Shaping a minibinder against the bacterial protein YggL

The surface covered by this binder lay along the edge of a beta sheet in YggL, a bacterial 50S ribosome-binding protein. An exposed strand, rich in small residues, offered its backbone for pairing. On one side ran a helix with acidic and hydrophobic side chains, and on the other lay the face of the sheet and its surrounding loops.

The target sequence: MLKTLEIHNKKKRLRKKLYLGEFAIYGFEFNCKVNTNTEEELDKFLDDIIDLVERRALVVAGGGEPENFDMFVCSSYRYGSVTEEDRNAFAKWLSNHSLVSEMTISELVDVNYGI

The starting binder, 94 residues long: SERLEEEVRDPKFQARLRFAQRHVRKAADREDRELDLFVVIPGLVIRFRIRISRAGGGRATLEARARAERITESVERVEREIREALEETLRALQ

A model of the two together, with the target as the first chain:
């Protein structure tokens, strides 16, 4: 089945309603270990993440345990996508953070159909 | 209100909600767990401390405590929507 042809065959209005093709919205996820000994250290790390996302007009959700910490990152703009620059800024920030180890970060993924 | 309905239907909110539900699924096949989950919407952070416990007989329950930096009707509705989704995720696995 040719998925690209199916998308192009849909009317523009339907592609917009379904977030397909040129209307797709992208985000990314990251995973890491957060080497904290206290709840206060974890709260500080989360505050640092919140500062970063606010500076870039992003929003996030996730968490977990320090051993396996995940977050999904999206644009704060209603119809916006994250960019490769956003992803690269997160990767750099995480790799330089003293509490973070074992970091991985995904490619951009479709928020509707790739999660 | 109509604005709240638009927020909870926003595909980016729904994707973040599904992502948070993954953590509950990952924890559901284990012994008692505590998780820290976070959801950010523009201008607001909601932080959850989640405890998943197994009662006698092997059934798991989910308790969630939440803290929000702003409190409005929208905040309470968003918090409830997230809490209910997490609880349903655990129930569906049993």
């Amino acid at each position: 089945m040719l998925k690209t042809l199916e998308i192009h065959n849909k009317k523009k209005r339907l592609r917009k309603k379904l977030y397909l093709g040129e209307f797709a919205i992208y985000g990314f996820e990251f995973n890491c270990k957060v080497n904290t000994n206290t709840e206060e250290e974890l709260d500080k790390f989360l505050d640092d993440i919140i500062d970063l996302v606010e500076r870039r007009a992003l929003v996030v959700a996730g968490g977990g345990e320090p051993e396996n910490f995940d977050m999904f990152v999206c644009s704060s703009y209603r119809y916006g996508s994250v960019t490769e620059e956003d992803r690269n800024a997160f990767a750099k920030w995480l790799s330089n953070h003293s509490l973070v180890s074992e970091m991985t970060i995904s490619e951009l993924v479709d928020v509707n159909y790739g999660i | 209100s109509e604005r709240l309905e638009e927020e909870v239907r926003d595909p980016k909110f729904q994707a973040r909600l599904r992502f948070a539900q993954r953590h509950v699924r990952k924890a559901a096949d284990r012994e008692d767990r505590e998780l820290d989950l976070f959801v950010v919407i523009p201008g607001l952070v909601i932080r959850f401390r989640i405890r998943i416990s197994r009662a006698g007989g092997g059934r798991a329950t989910l308790e969630a405590r939440a803290r929000a930096e702003r409190i409005t009707e929208s905040v309470e509705r968003v918090e409830r929507e997230i809490r209910e989704a997490l609880e349903e995720t655990l129930r569906a696995l049993q």

All structures and binding outcomes here came from computation, and none was measured.

In the starting model, the binder's first strand paired with the target's V60, G62 and G64. Its second helix lay across the sheet, and its second strand faced the target's helix. Each design was made from, and compared with, the best binder so far, called the template. Replacements were always in the binder, and the contact partners named for them belong to the target.

The first design replaced V with T at position 40, in the first strand. The valine had rested against the target's V59 and V60 and paired with the V60 backbone. Provided threonine was present, the binder's hold was predicted to tighten. T40 kept the pairing and added a hydrogen bond to the V60 backbone, while binder R16, R18 and F38 also gained contacts. Threonine has nearly the shape of valine but carries a hydroxyl, which probably suited the exposed strand edge. This design became the template.

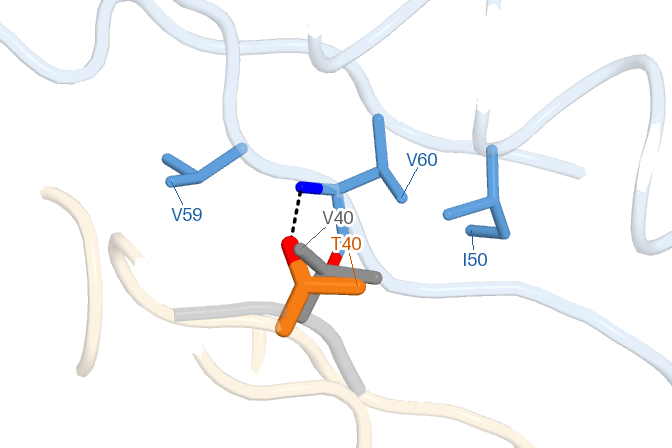
V to T at position 40, with the old side chain gray, the new one orange, and target I50, V59 and V60 blue. Dashes in these pictures mark polar contacts in a single prediction; the text follows the consensus of the predictions, so the two can differ.

The next design changed the second helix: K to Y at position 12, R to M at 16 and R to V at 18. K12 had touched target I25, C74 and S75 and bonded to the backbone of Y77 and R78. R16 had covered V59 through A61 and C74, and R18 had bonded to the backbone of V111 and I115. This variant was expected to leave the binder far less able to bind. Y12 touched V59 and C74, M16 kept only A61, and V18 had no lasting partner. Lost hydrogen bonds to the target backbone were a likely cause, though no single replacement could be blamed.

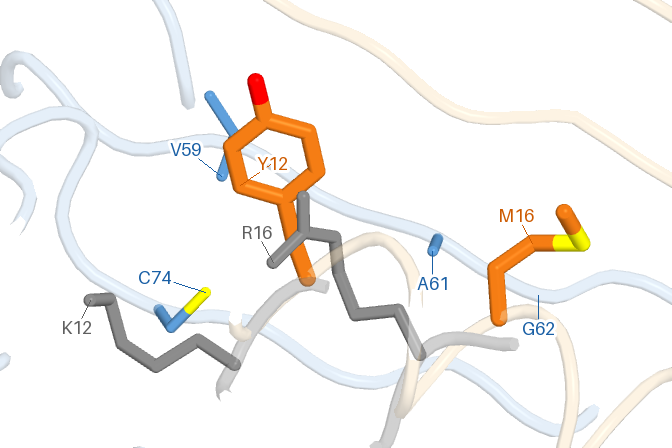
K to Y at position 12 and R to M at 16 near target V59, A61, G62 and C74, with the old binder laid onto the new pose.

In the same helix came F to I at position 19, where the ring had spread over target E29, G62, D70, M71, F72 and I115. The predicted direction for binding was downward. Isoleucine reached only F72 and I115, suggesting that a short, branched side chain could not span this part of the sheet.

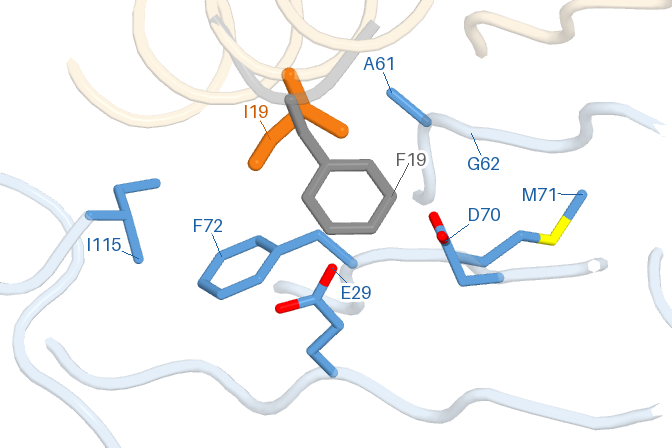
F to I at position 19, among target E29, G62, D70, M71, F72 and I115.

Another design combined K to Q at position 12, H to R at 23 and I to L at 41. K12 had bonded to the target loop at Y77 and R78, H23 had leaned on G63, G64 and D70, and I41 had grazed V59. With these replacements present, the modelled hold tightened. Q12 kept the loop bonds and reached the G80 backbone too. R23 formed a salt bridge with D70 and bonded to the backbone of G63 and N68, while L41 stayed marginal. The new polar contacts plausibly explained the gain, although the replacements were not tested separately. All three joined T40 in the new template.

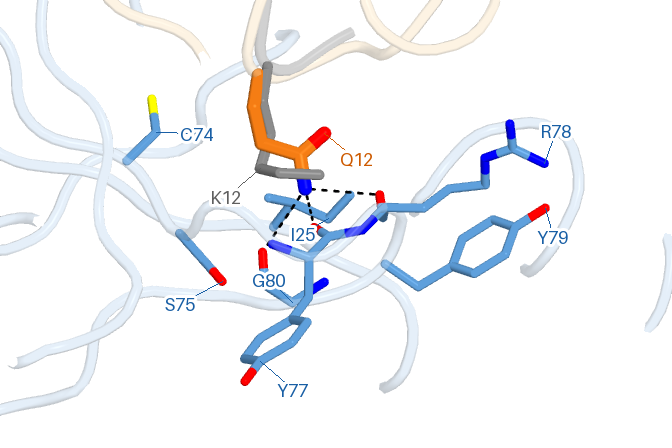
K to Q at position 12, beside target I25, C74, S75 and Y77 through G80.

F to H at position 38 altered a first-strand residue that had touched target L46, G63 and M71 and paired with G62. The variant was predicted to leave the binder about as able to bind as before. Histidine retained L46 and the backbone pairing, so a smaller, more polar ring apparently sufficed. The template kept its phenylalanine.

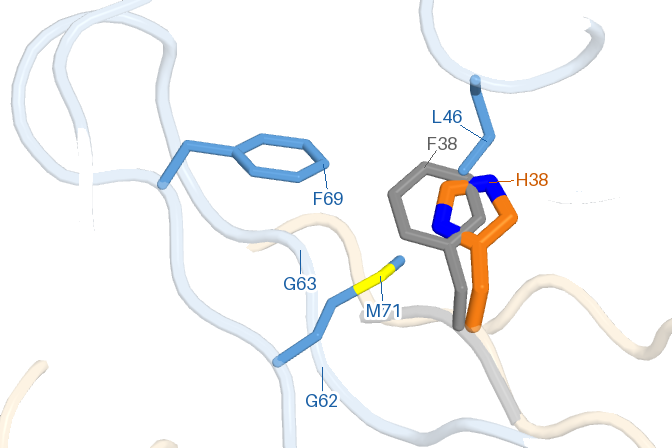
F to H at position 38, with target L46, G62, G63, F69 and M71.

The following design joined F to I at position 19, F to E at 38 and E to R at 88. F19 had covered the sheet around target F72, F38 had contacted L46 and M71, and E88, in the third helix, had no regular partner. In sum, computed binding went down. I19 again reached only F72 and I115, E38 kept L46 and the pairing, and R88 stayed unengaged. Since I19 had been unfavorable alone, the decline could not be pinned on the new charges.

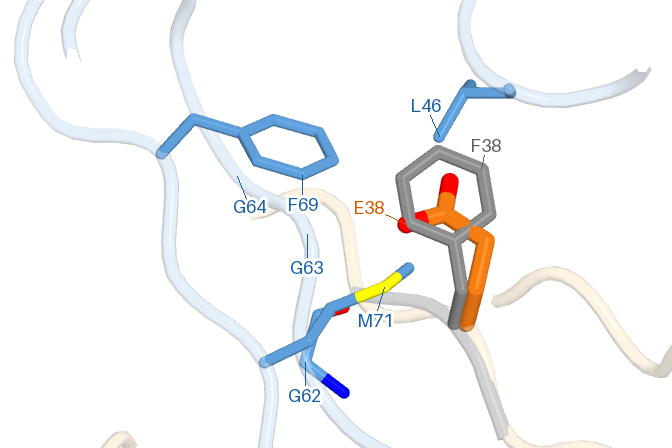
F to E at position 38, with target L46, G62 through G64, F69 and M71.

In the second strand, V to I at position 45 enlarged a side chain that had sat against target I50. With isoleucine there, the hold was predicted to loosen. I45 still met I50, but binder R67 lost its salt bridge to target D47. The extra bulk may have shifted the fit against the target's helix.

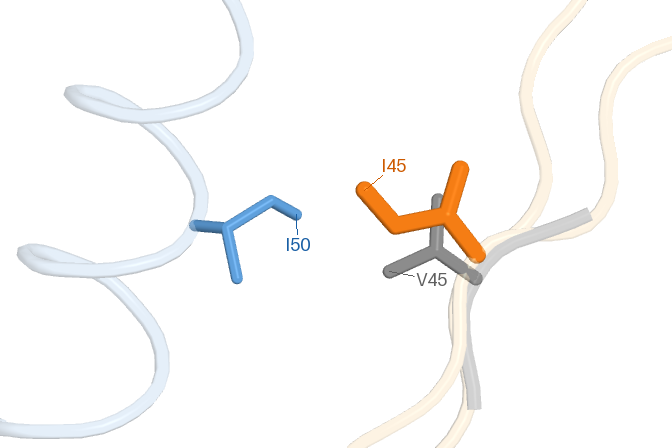
V to I at position 45, next to target I50.

Next came R to K at position 3, E to L at 7 and T to M at 40. In the first helix, R3 had brushed target S76 and R78, and E7 had brushed S76, while T40 had bonded to the V60 backbone. This variant was expected to be less able to bind. K3 and L7 made no stable contact. M40 kept the strand pairing and spread over V53, E54, V59 and V60, but lacked threonine's extra hydrogen bond, and binder F38 lost target M71. Wider packing apparently did not make up for these losses.

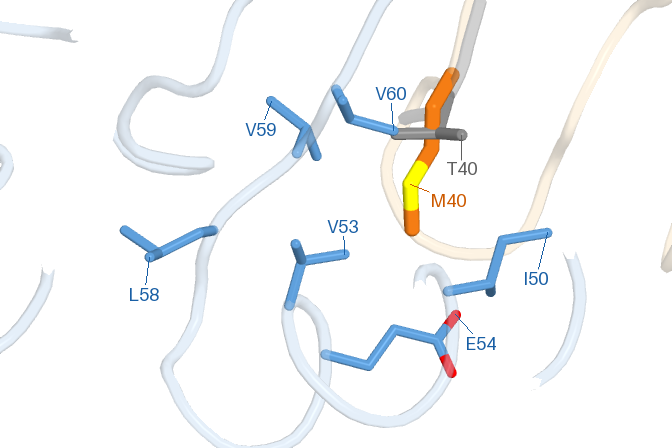
T to M at position 40, among target I50, V53, E54, V59 and V60.

E to A at position 7 shortened the glutamate that had lightly touched target S76. Predicted binding moved in neither direction to speak of. Alanine had no steady partner, which suggested that the glancing contact had contributed little. The template stayed as it was.

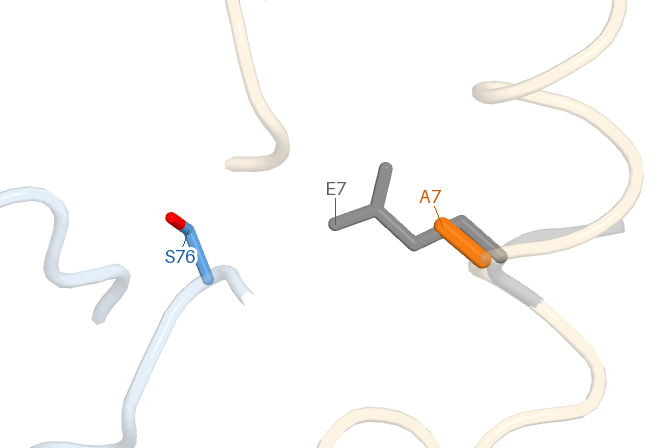
E to A at position 7, near target S76.

K to R at position 26 exchanged a second-helix lysine that had hydrogen-bonded to target N68 and formed a salt bridge with D70. Once arginine was present, the computed hold loosened. R26 kept the bridge but lost N68, and binder R23 lost its bond to the target's G63 backbone. The charge was unchanged, so the broader head of arginine may have disturbed this polar cluster.

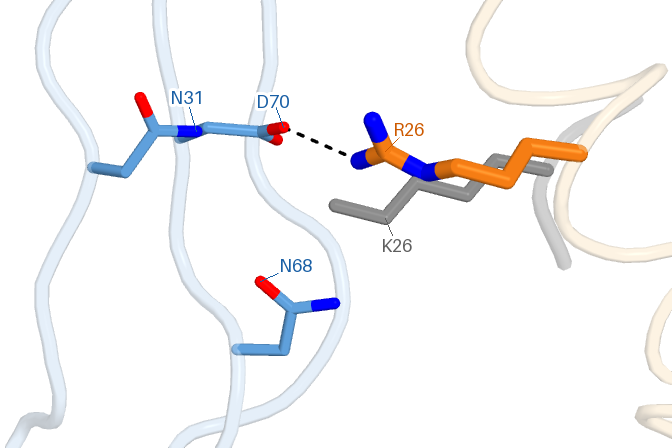
K to R at position 26, with target N31, N68 and D70.

R to Q at position 49 replaced the second-strand arginine that had paired with target E39. The variant was predicted to leave the binder less able to bind. Q49 found no lasting partner, and binder R23 and K26 lost some of their contacts around target G63 and D70. A shorter, neutral side chain probably could not secure this acidic end of the target's helix.

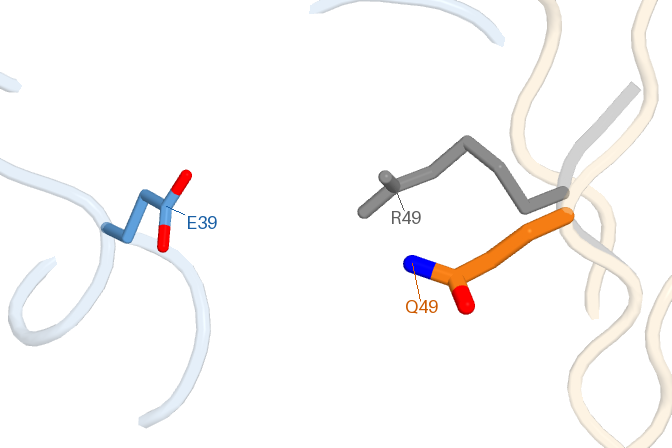
R to Q at position 49, near target E39.

In the third strand, R to L at position 67 changed the salt-bridge partner of target D47. The direction of modelled binding was downward. Leucine only skimmed E54, consistent with this acidic stretch preferring a positive partner to a hydrophobic one.

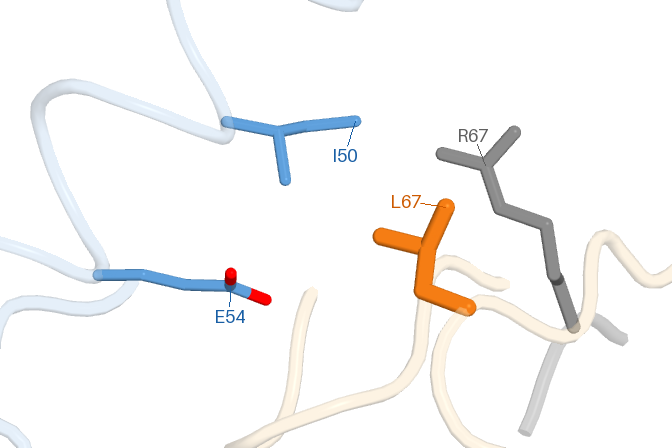
R to L at position 67 near target I50 and E54, with the old binder laid onto the new pose.

A further design made D to T at position 10, R to K at 23 and D to N at 36. D10, in a loop, had bridged to target R78, R23 had engaged G63, N68 and D70, and D36 had paired with the G64 backbone. With these in place, the hold was predicted to stay about the same. T10 scarcely reached R78, but K23 kept the G63 bond and D70 bridge, and N36 kept the pairing. Lysine seemed to preserve much of arginine's role. None of the replacements was carried forward.

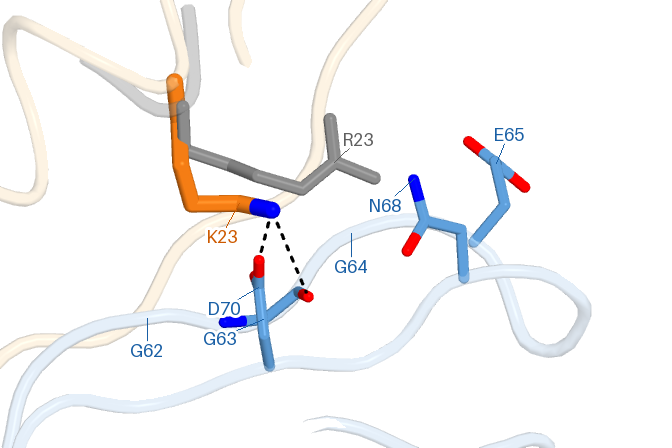
R to K at position 23, with target G62 through E65, N68 and D70.

P to N at position 11 was combined with K to L at 26 and D to R at 32. P11 had rested on target Y19 and I25, K26 had engaged N68 and D70, and the loop residue D32 had sat near the like-charged E65. This variant was expected to bind less well. N11 touched Y19 and bonded to N112, and R32 formed a salt bridge with E65. However, L26 had no stable partner, and binder R23 lost its bonds to the target backbone. Those losses may have outweighed the gains, though removing proline could also have mattered.

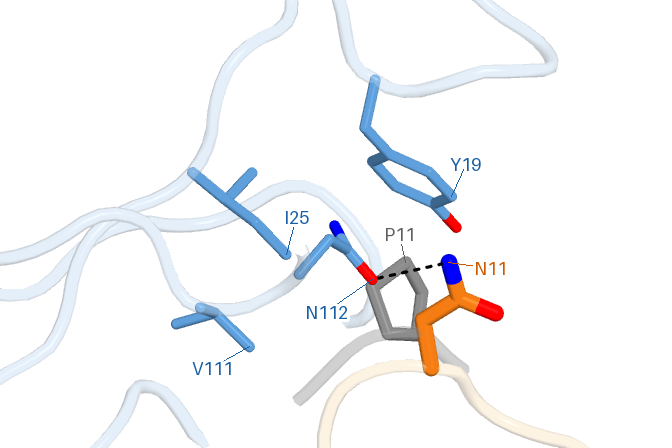
P to N at position 11, among target Y19, I25, V111 and N112.

F to R at position 19 replaced the ring that had lain over target F72 and its neighbors. Overall, predicted binding showed no clear shift. R19 still lay against F72 and now bonded to the backbone of V111 and I115. Unlike isoleucine, arginine was apparently able to trade lost packing for polar contacts. The template retained F19.

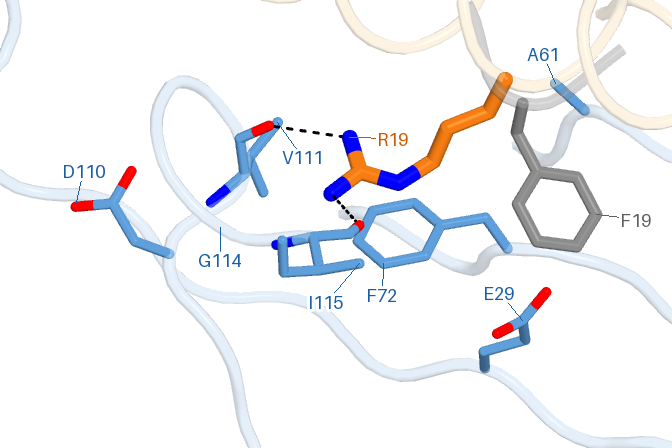
F to R at position 19, with target E29, A61, F72, V111 and I115.

Along the first strand came L to H at position 37, F to Y at 38 and T to W at 40. L37 had touched target G62, F38 had met L46, G63 and M71, and T40 had bonded to V60. With all three present, the hold was predicted to loosen greatly. H37 touched A61 and G62, Y38 kept L46, and W40 reached L46, I50, V60, A61 and M71. The backbone pairing survived, but binder R23 and K26 lost their bonds to target N68. The combined bulk may have displaced the binder's helix.

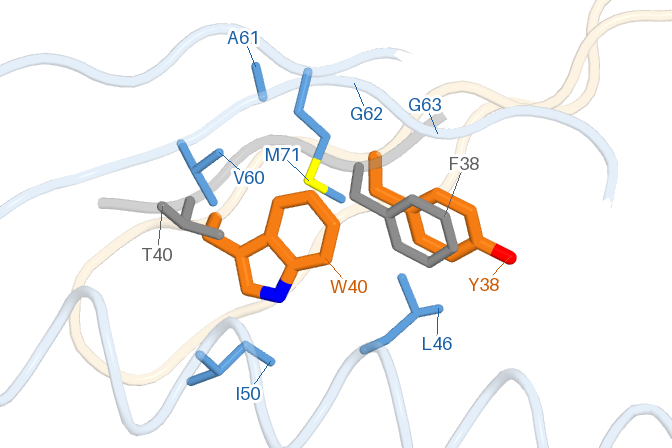
T to W at position 40 and F to Y at 38, among target L46, I50, V60 through G63 and M71.

Another combination was R to V at position 18, F to H at 38 and L to P at 41. R18 had bonded to the backbone of target V111 and I115, F38 had sat against L46 and M71, and L41 had grazed V59. The variant was computed to be far less able to bind. No reliable bound arrangement emerged, so its contacts could not be read. As H38 had been tolerated alone, suspicion fell on the loss of R18 and on proline, which lacks a backbone NH and often distorts strands.

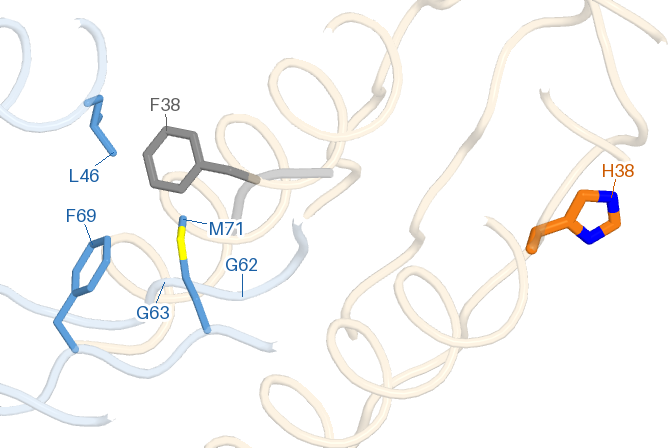
F to H at position 38 near target L46, G62, G63, F69 and M71, with the variant laid onto the earlier design's pose.

P to V at position 11 came with R to Q at 23 and F to W at 38. P11 had touched target Y19 and I25, R23 had held G63, N68 and D70, and F38 had contacted L46, G63 and M71. The predicted direction was steeply downward. V11 met Y19 and N112, Q23 bonded to D70 without the salt bridge or backbone bonds, and W38 traded M71 for F69. Binder Q12 also lost target I25 and C74. Both the missing charge and the larger ring were plausible contributors.

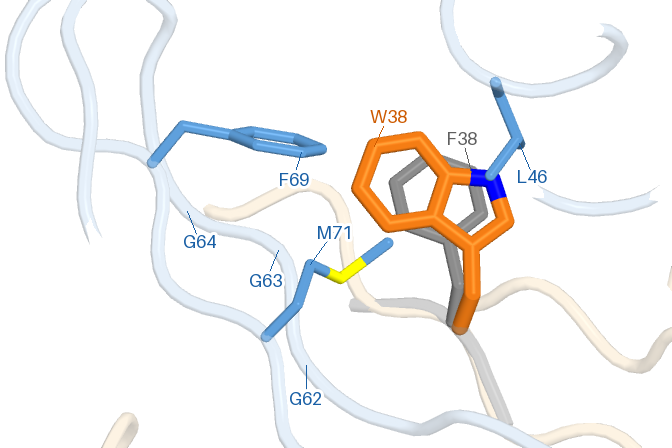
F to W at position 38, with target L46, G62 through G64, F69 and M71.

V to L at position 39 lengthened a first-strand side chain that had rested on target A61. Provided leucine was present, the hold was expected to loosen. L39 still touched A61, so its own contacts did not explain the result. Binder R23 lost its bond to the target's G63 backbone, hinting at an indirect effect.

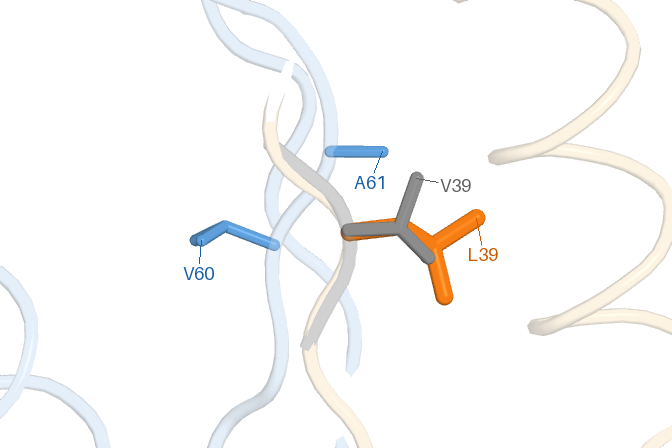
V to L at position 39, beside target V60 and A61.

The best design overall was therefore the fourth, carrying Q12, R23, T40 and L41. It was predicted to bind far better than the starting binder, with a confidently modelled interface.

Its sequence: SERLEEEVRDPQFQARLRFAQRRVRKAADREDRELDLFVTLPGLVIRFRIRISRAGGGRATLEARARAERITESVERVEREIREALEETLRALQ

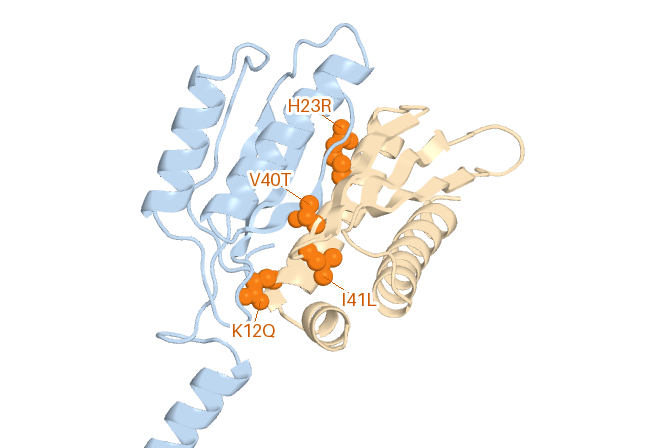
The whole final complex, with the target pale blue, the binder pale orange, and side chains that differ from the start as orange spheres.

Taken together, the predictions favored a binder strand paired with the target's V60, G62 and G64 and carrying side chains of restrained size. That meant threonine at position 40, valine at 39 and phenylalanine or histidine at 38, with valine at nearby 45 against target I50. On the binder's helix, they favored a far-reaching residue at 19, phenylalanine or arginine, and hydrogen-bond donors such as Q12 and R18 facing the target's loop backbones, with R16 lying over the sheet. Positive charge suited the acidic patches: arginine or lysine at 23 and lysine at 26 for target D70, and arginines at 49 and 67 for target E39 and D47.

The predictions disfavored isoleucine at 19, removal of those positive charges, and combinations that put bulkier residues or proline into the pairing strand. Even conservative replacements at 26, 39 and 45 lowered predicted binding, so the favored side chains were those that fitted their own site while leaving the surrounding polar contacts intact.